User: My target is a bacterial DUF4160 domain-containing protein, and my binder is a nanobody. How does the starting design sit on it?

Target: MPEIFRYHGYRFFFFSREAEEPIHVHVESAEKYAKFWLDPILLTESHGFLSKQLKEIRELIEKHEQEIRNKWNEHVTTHRQSQN

Starting design: QWQLVESGGGLVQAGGSLRLSCTASGFPVSDYVSGWYRQTAGNEREWVAFIDLLDELAYADSVKGRFTISRDNAKNTVYLQMNSLKPEDTAVYYCATLEQVRPRDYYYWGQGTPVTVSS

Predicted starting complex, target first:
Amino acid sequence: MPEIFRYHGYRFFFFSREAEEPIHVHVESAEKYAKFWLDPILLTESHGFLSKQLKEIRELIEKHEQEIRNKWNEHVTTHRQSQN
Amino acid sequence: QWQLVESGGGLVQAGGSLRLSCTASGFPVSDYVSGWYRQTAGNEREWVAFIDLLDELAYADSVKGRFTISRDNAKNTVYLQMNSLKPEDTAVYYCATLEQVRPRDYYYWGQGTPVTVSS
Repeated sequence: MPEIFRYHGYRFFFFSREAEEPIHVHVESAEKYAKFWLDPILLTESHGFLSKQLKEIRELIEKHEQEIRNKWNEHVTTHRQSQN
Repeated sequence: QWQLVESGGGLVQAGGSLRLSCTASGFPVSDYVSGWYRQTAGNEREWVAFIDLLDELAYADSVKGRFTISRDNAKNTVYLQMNSLKPEDTAVYYCATLEQVRPRDYYYWGQGTPVTVSS
């Protein structure tokens, strides 16, 4: 699971990309987790986080949007090349 | 068990308004991301508007400022208010709800409600 970045106990990462799934990011902190799409930025799954934490996570995703997209594209390219 | 039923489509003149409704049964709409897609003949469905788990709203650029999505949890219903309609808004409109299945989401779809905007 490629890690994108960390912030104060939040871990932002990808699973392996599905061919038809839109760009998204997973967030973990202990047993809590969330999933956000990026196009557009929407909270699509949440377990254990408070609403205040989810709003903070959304702001972090917005702030780091270009870094997340760059690493998504690198992940997809590397994964595809290694399968040849 | 899970059902989405759209209503409110029809024929309207350009510049007019319509309000689409999507009533869910079998699950509470507030627990899932819900939104609207539309489809013209020969094309893929395109997203129009979403409301997420934090009640944040998102709109496609082509409809911003003209369309408003909302949700009434007591009625288990999602609405799309469409104002200042243009002929290019002519499509079959679908309500969609995302079921979270890791690692990918699964869509539940309504049957669609046709909207025709005449010039």

Expert: The binder's CDR2 lies along the target strand from Leu42 to Glu45, with binder Asp52 hydrogen-bonding to the target's Leu43 backbone and pairing with its Arg58. CDR3 covers target Trp37 and Lys35. Numbering is sequential along each chain, not by antibody convention. All structures and outcomes here are computed predictions, not measurements.

User: What about phenylalanine in place of Tyr32, with asparagine in place of Asp52?

Expert: This variant ranks far worse, with no reliable pose. Tyr32 has no steady target contact, while asparagine removes the charge facing target Arg58. That makes position 52 the likelier cause, though the substitutions aren't separated.

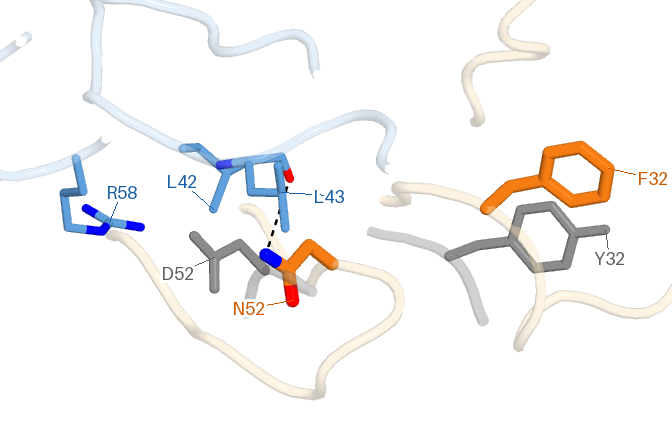
Phenylalanine for Tyr32 and asparagine for Asp52, with target Leu43 and Arg58; old side chains are gray, new ones orange, target residues blue. Each close-up shows one of several predicted models, with close polar atoms joined by dashes; the text goes by what most predictions agree on, which may be fewer bonds.

User: Tryptophan in place of Leu98, with arginine in place of Asp105?

Expert: The pair is expected to hurt. Leu98 rests against target Trp37 and Thr44, and Asp105 forms a salt bridge with target Lys35. The new pose is uncertain, but crowding or charge repulsion could be responsible.

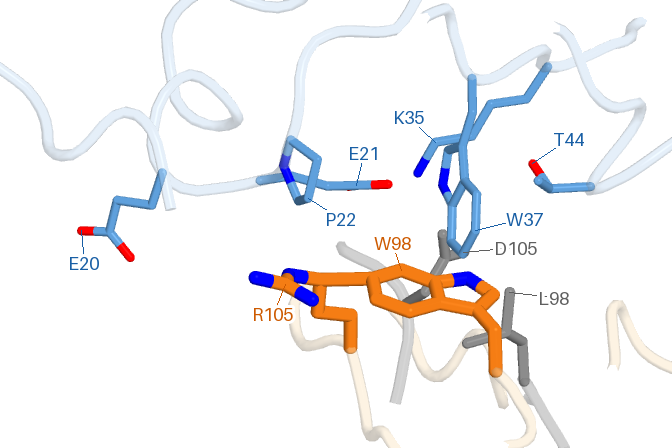
Tryptophan for Leu98 and arginine for Asp105, with target Lys35 and Trp37.

User: Valine in place of Leu53?

Expert: It underperforms in silico. Leucine lies across target Leu43, Thr44 and Glu45. Shorter valine may not span that stretch, and no dependable pose emerges.

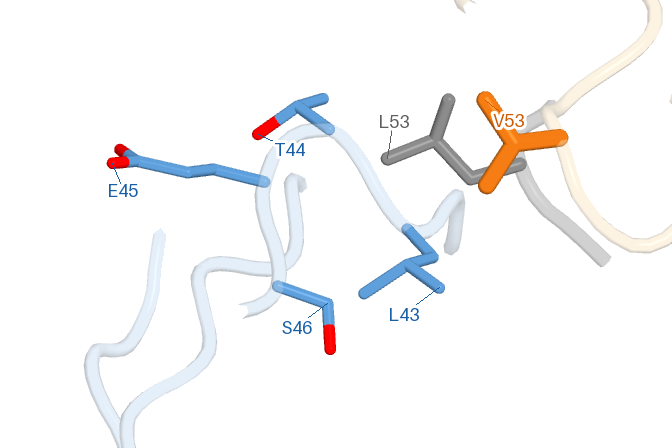
Valine for Leu53, with target Leu43 through Ser46.

User: Aspartate in place of Ala58?

Expert: That is predicted to be very damaging. Alanine sits against target Pro40, where a charged group is probably costly to bury. The binder's placement becomes unclear.

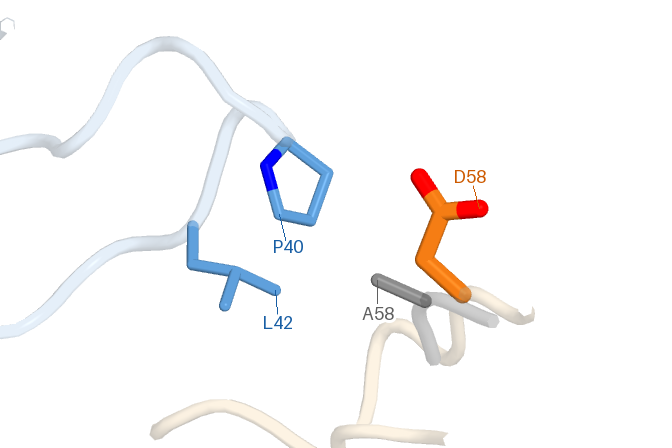
Aspartate for Ala58, with target Pro40 and Leu42.

User: Threonine in place of Leu53?

Expert: It ranks worse, without a settled pose. Like valine, threonine is short and branches near the backbone, so it may cover the target strand poorly.

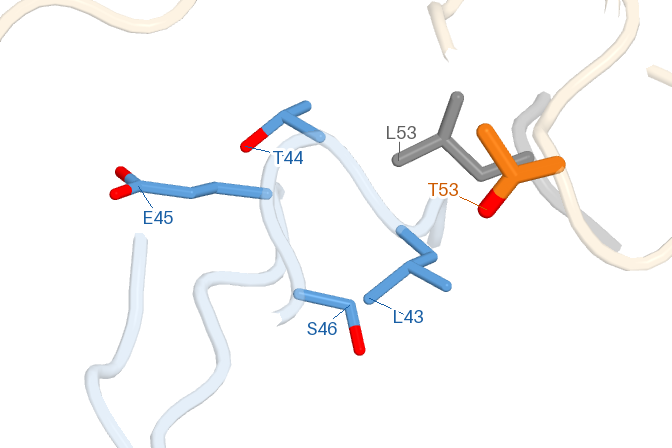
Threonine for Leu53, with target Leu43 through Ser46.

User: Glycine in place of Ala58?

Expert: This is expected to hurt. Glycine removes the methyl group touching target Pro40 and may loosen the backbone, though the pose is too uncertain to tell.

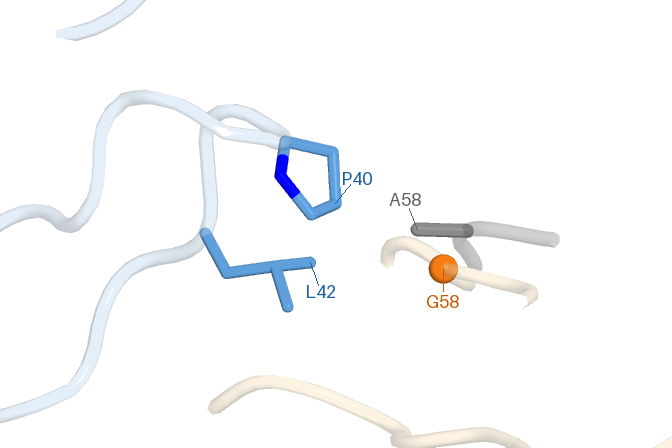
Glycine for Ala58, with target Pro40 and Leu42.

User: Proline in place of Arg104, with lysine in place of Asp105?

Expert: The variant underperforms in silico and cannot be placed reliably. Arg104 touches target Glu21, and Asp105 bonds to target Lys35 and Trp37. Either a constrained loop or the reversed charge could be at fault.

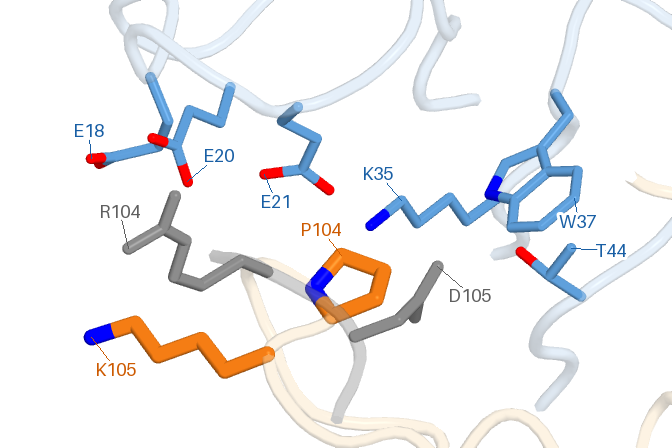
Proline for Arg104 and lysine for Asp105, overlaid on the earlier pose with target Glu21, Lys35 and Trp37.

User: Glycine in place of Pro103?

Expert: It ranks better and becomes the best design so far, the basis for what follows. Proline's contact with target Glu18 goes, but the backbone hydrogen bond to target Lys35 stays. Binder Gln100 shifts its hydrogen bond from target Thr44 to Lys35, while binder Asp105 gains packing against target Trp37 and a backbone bond to target Glu21. Flexibility may let the loop settle closer.

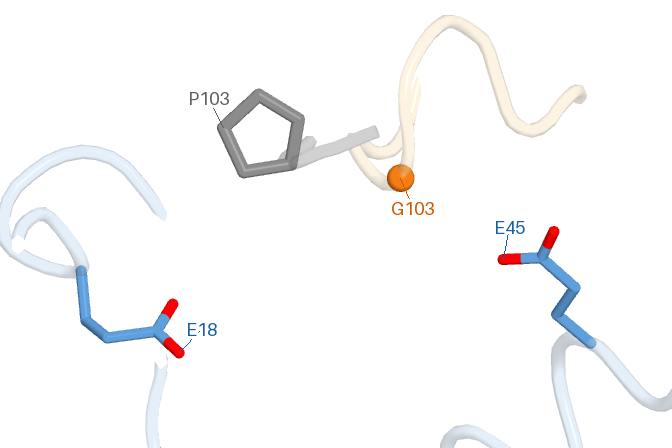
Glycine for Pro103, with target Glu18 and Glu45.

User: Valine in place of Asp52?

Expert: It is predicted to be severely damaging, leaving the pose unresolved. Aspartate nestles against target Leu42 and Leu43 and hydrogen-bonds to the latter's backbone, which valine's side chain cannot do.

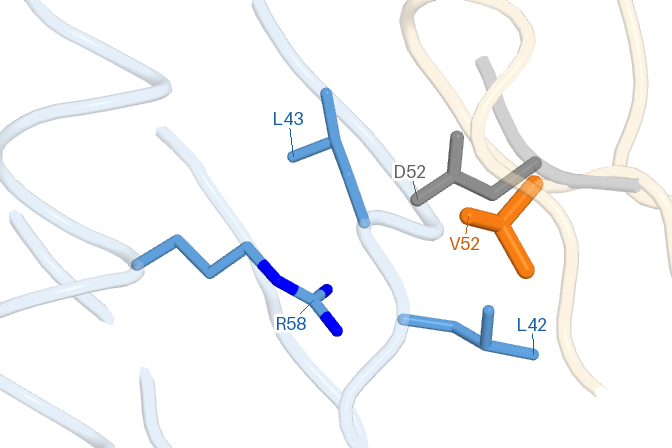
Valine for Asp52, overlaid on the earlier pose with target Leu42, Leu43 and Arg58.

User: Glutamine in place of Leu53?

Expert: This ranks worse. Glutamine still touches target Leu43, but loses leucine's backbone hydrogen bond to it and the packing against target Thr44 and Glu45. A salt bridge gained between binder Glu56 and target Arg58 apparently doesn't compensate.

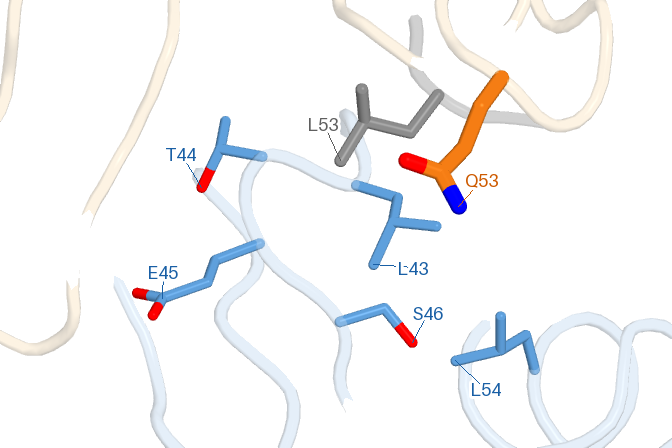
Glutamine for Leu53, with target Leu43 through Ser46.

User: Leucine in place of Asp52?

Expert: It is expected to hurt badly, and no credible pose appears. Leucine resembles aspartate in shape, which suggests that the polar bond to the target's Leu43 backbone matters more than filling space.

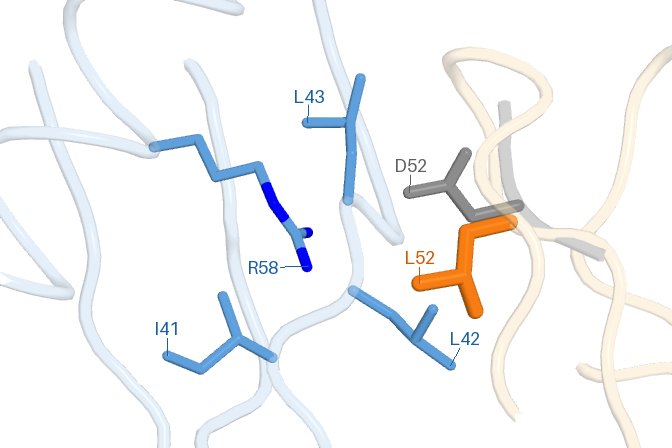
Leucine for Asp52, overlaid on the earlier pose with target Leu42, Leu43 and Arg58.

User: Tryptophan in place of Gln100, with tyrosine in place of Arg104?

Expert: Together they rank far worse. Gln100 bonds to target Lys35 and touches Glu45, while Arg104 meets target Glu21. Bulky rings may fit this charged patch poorly, but the pose is doubtful and neither substitution can be singled out.

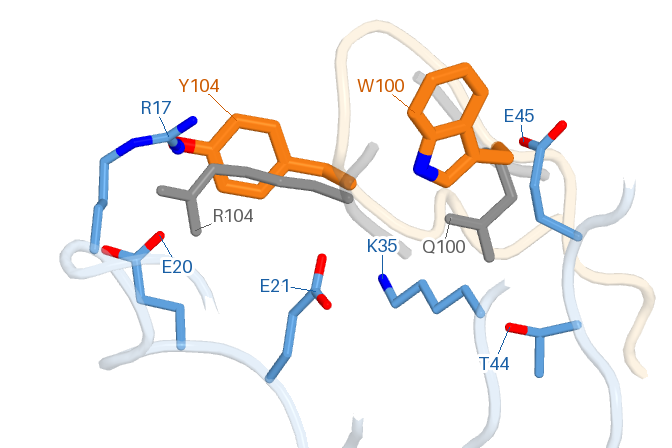
Tryptophan for Gln100 and tyrosine for Arg104, with target Glu21, Lys35 and Glu45.

User: Histidine in place of Gln100?

Expert: It underperforms in silico. Histidine lies against target Thr44 and Glu45, trading the hydrogen bond to target Lys35 for one to the Thr44 backbone. These contacts don't clearly explain the decline.

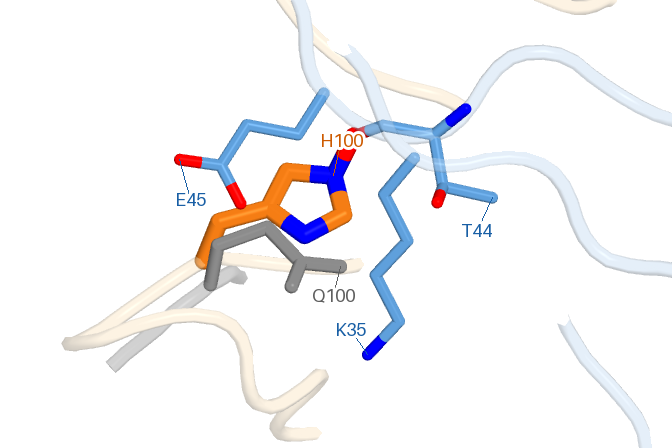
Histidine for Gln100, with target Lys35, Thr44 and Glu45.

User: Phenylalanine in place of Leu53?

Expert: That is predicted to be highly damaging. The ring touches the same target residues as leucine, but the backbone hydrogen bond with target Leu43 disappears. Its bulk may push the backbones apart.

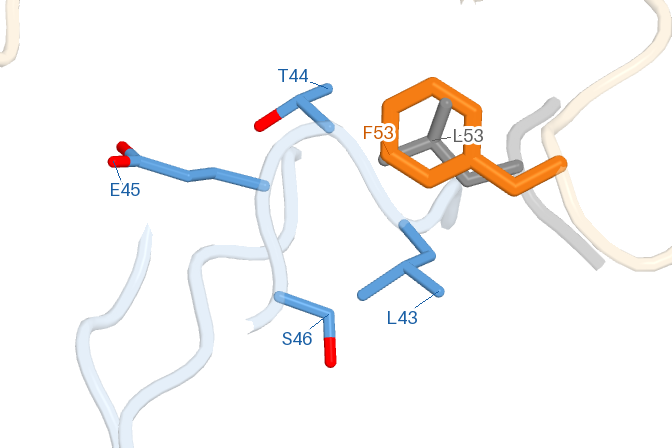
Phenylalanine for Leu53, with target Leu43 through Ser46.

User: Methionine in place of Asp52?

Expert: It ranks far worse, with no trustworthy placement. Although flexible, methionine probably cannot replace aspartate's hydrogen bond to the backbone of target Leu43.

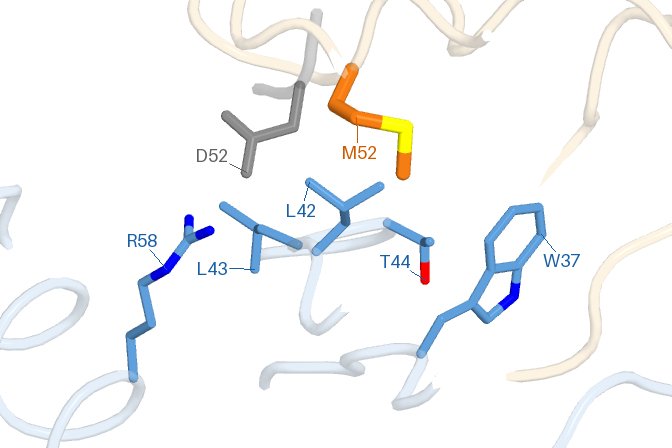
Methionine for Asp52, with target Leu42, Leu43 and Arg58.

User: Serine in place of Ala58?

Expert: This is expected to help, and it joins Gly103 in the best design so far. Serine keeps the contact with target Pro40 but leaves Leu42. Binder Phe50 exchanges target Trp37 for Pro40, and binder Gln100 bonds to target Thr44 again instead of Lys35. A small, uncharged side chain seems to fit, though serine's edge over alanine has no clear explanation.

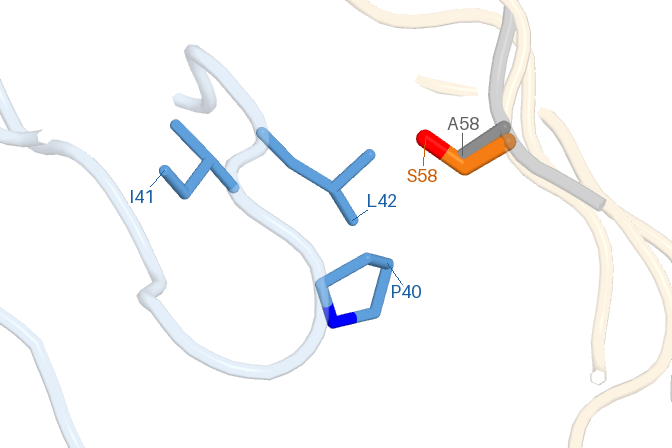
Serine for Ala58, with target Pro40 through Leu42.

User: Tryptophan in place of Asp105?

Expert: It ranks worse. Tryptophan leans on target Glu21, Pro22 and Trp37, but gives up the salt bridge to target Lys35 and the hydrogen bonds to Glu21, Trp37 and Thr44. Binder Gly103 also loses its bond to target Lys35. Packing seems a poor replacement for this polar network.

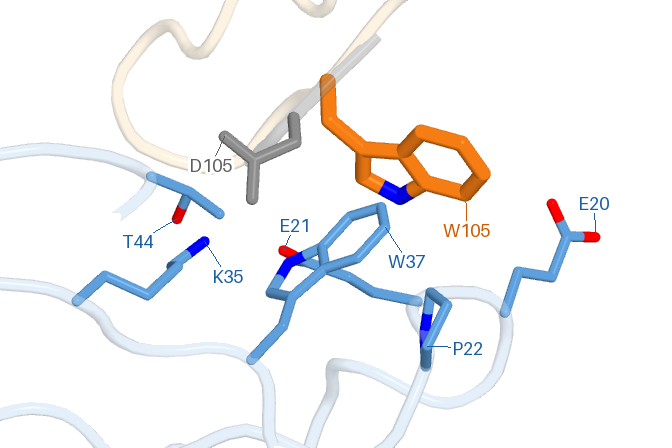
Tryptophan for Asp105, with target Glu21, Lys35 and Trp37.

User: Serine in place of Gln100, with phenylalanine in place of Tyr107?

Expert: The pair is predicted to be advantageous, and both are kept. Serine hydrogen-bonds to target Glu45 rather than the Thr44 backbone, and the backbones of binder Arg102 and Gly103 now bond to that glutamate too. Phenylalanine retains tyrosine's contact with target Trp37, which binder Phe50 regains, while binder Asp105 lets go of target Thr44. Smaller serine may let the loop close around the glutamate, but neither substitution can take sole credit.

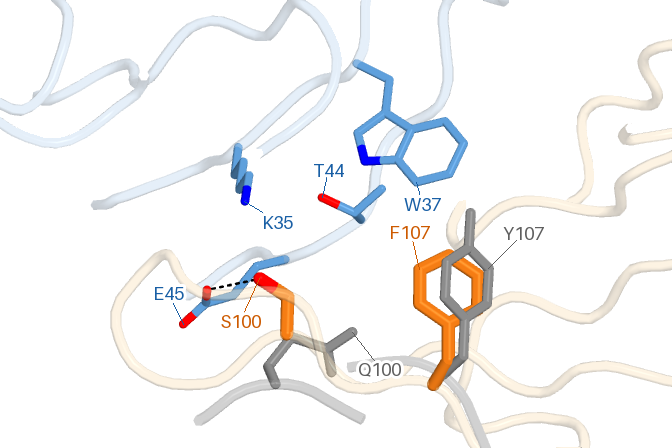
Serine for Gln100 and phenylalanine for Tyr107, with target Trp37, Thr44 and Glu45.

User: Which design is best overall?

Expert: The one carrying Ser58, Ser100, Gly103 and Phe107. It ranks far better than the start, with a confidently predicted interface.

Final design: QWQLVESGGGLVQAGGSLRLSCTASGFPVSDYVSGWYRQTAGNEREWVAFIDLLDELSYADSVKGRFTISRDNAKNTVYLQMNSLKPEDTAVYYCATLESVRGRDYFYWGQGTPVTVSS

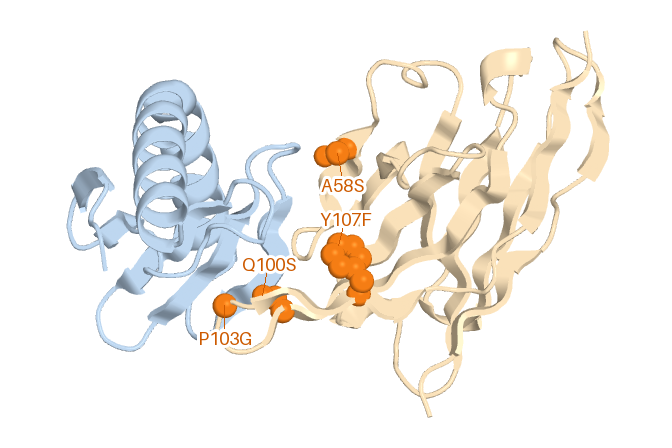
The final complex, target pale blue and binder pale orange, with side chains that differ from the start as orange spheres.

User: What does this target want from a binder?

Expert: The predictions favor a close fit along the target strand around Leu43, with aspartate at binder position 52 to bond to its backbone and leucine at 53 to lie across it. They also favor aspartate at binder position 105, facing target Lys35 and Trp37, with binder Phe50, Leu98 and Phe107 giving that tryptophan nonpolar cover. Small residues suit the binder elsewhere: serine at 58 against target Pro40, glycine at 103 and, at least alongside Phe107, serine at 100 beside target Glu45.

They disfavor nonpolar side chains at binder position 52, shorter, polar or aromatic ones at 53, aspartate or glycine at 58, histidine at 100 and tryptophan at 105. Positive charge at 105 also looks unfavorable, though that evidence comes only from paired substitutions.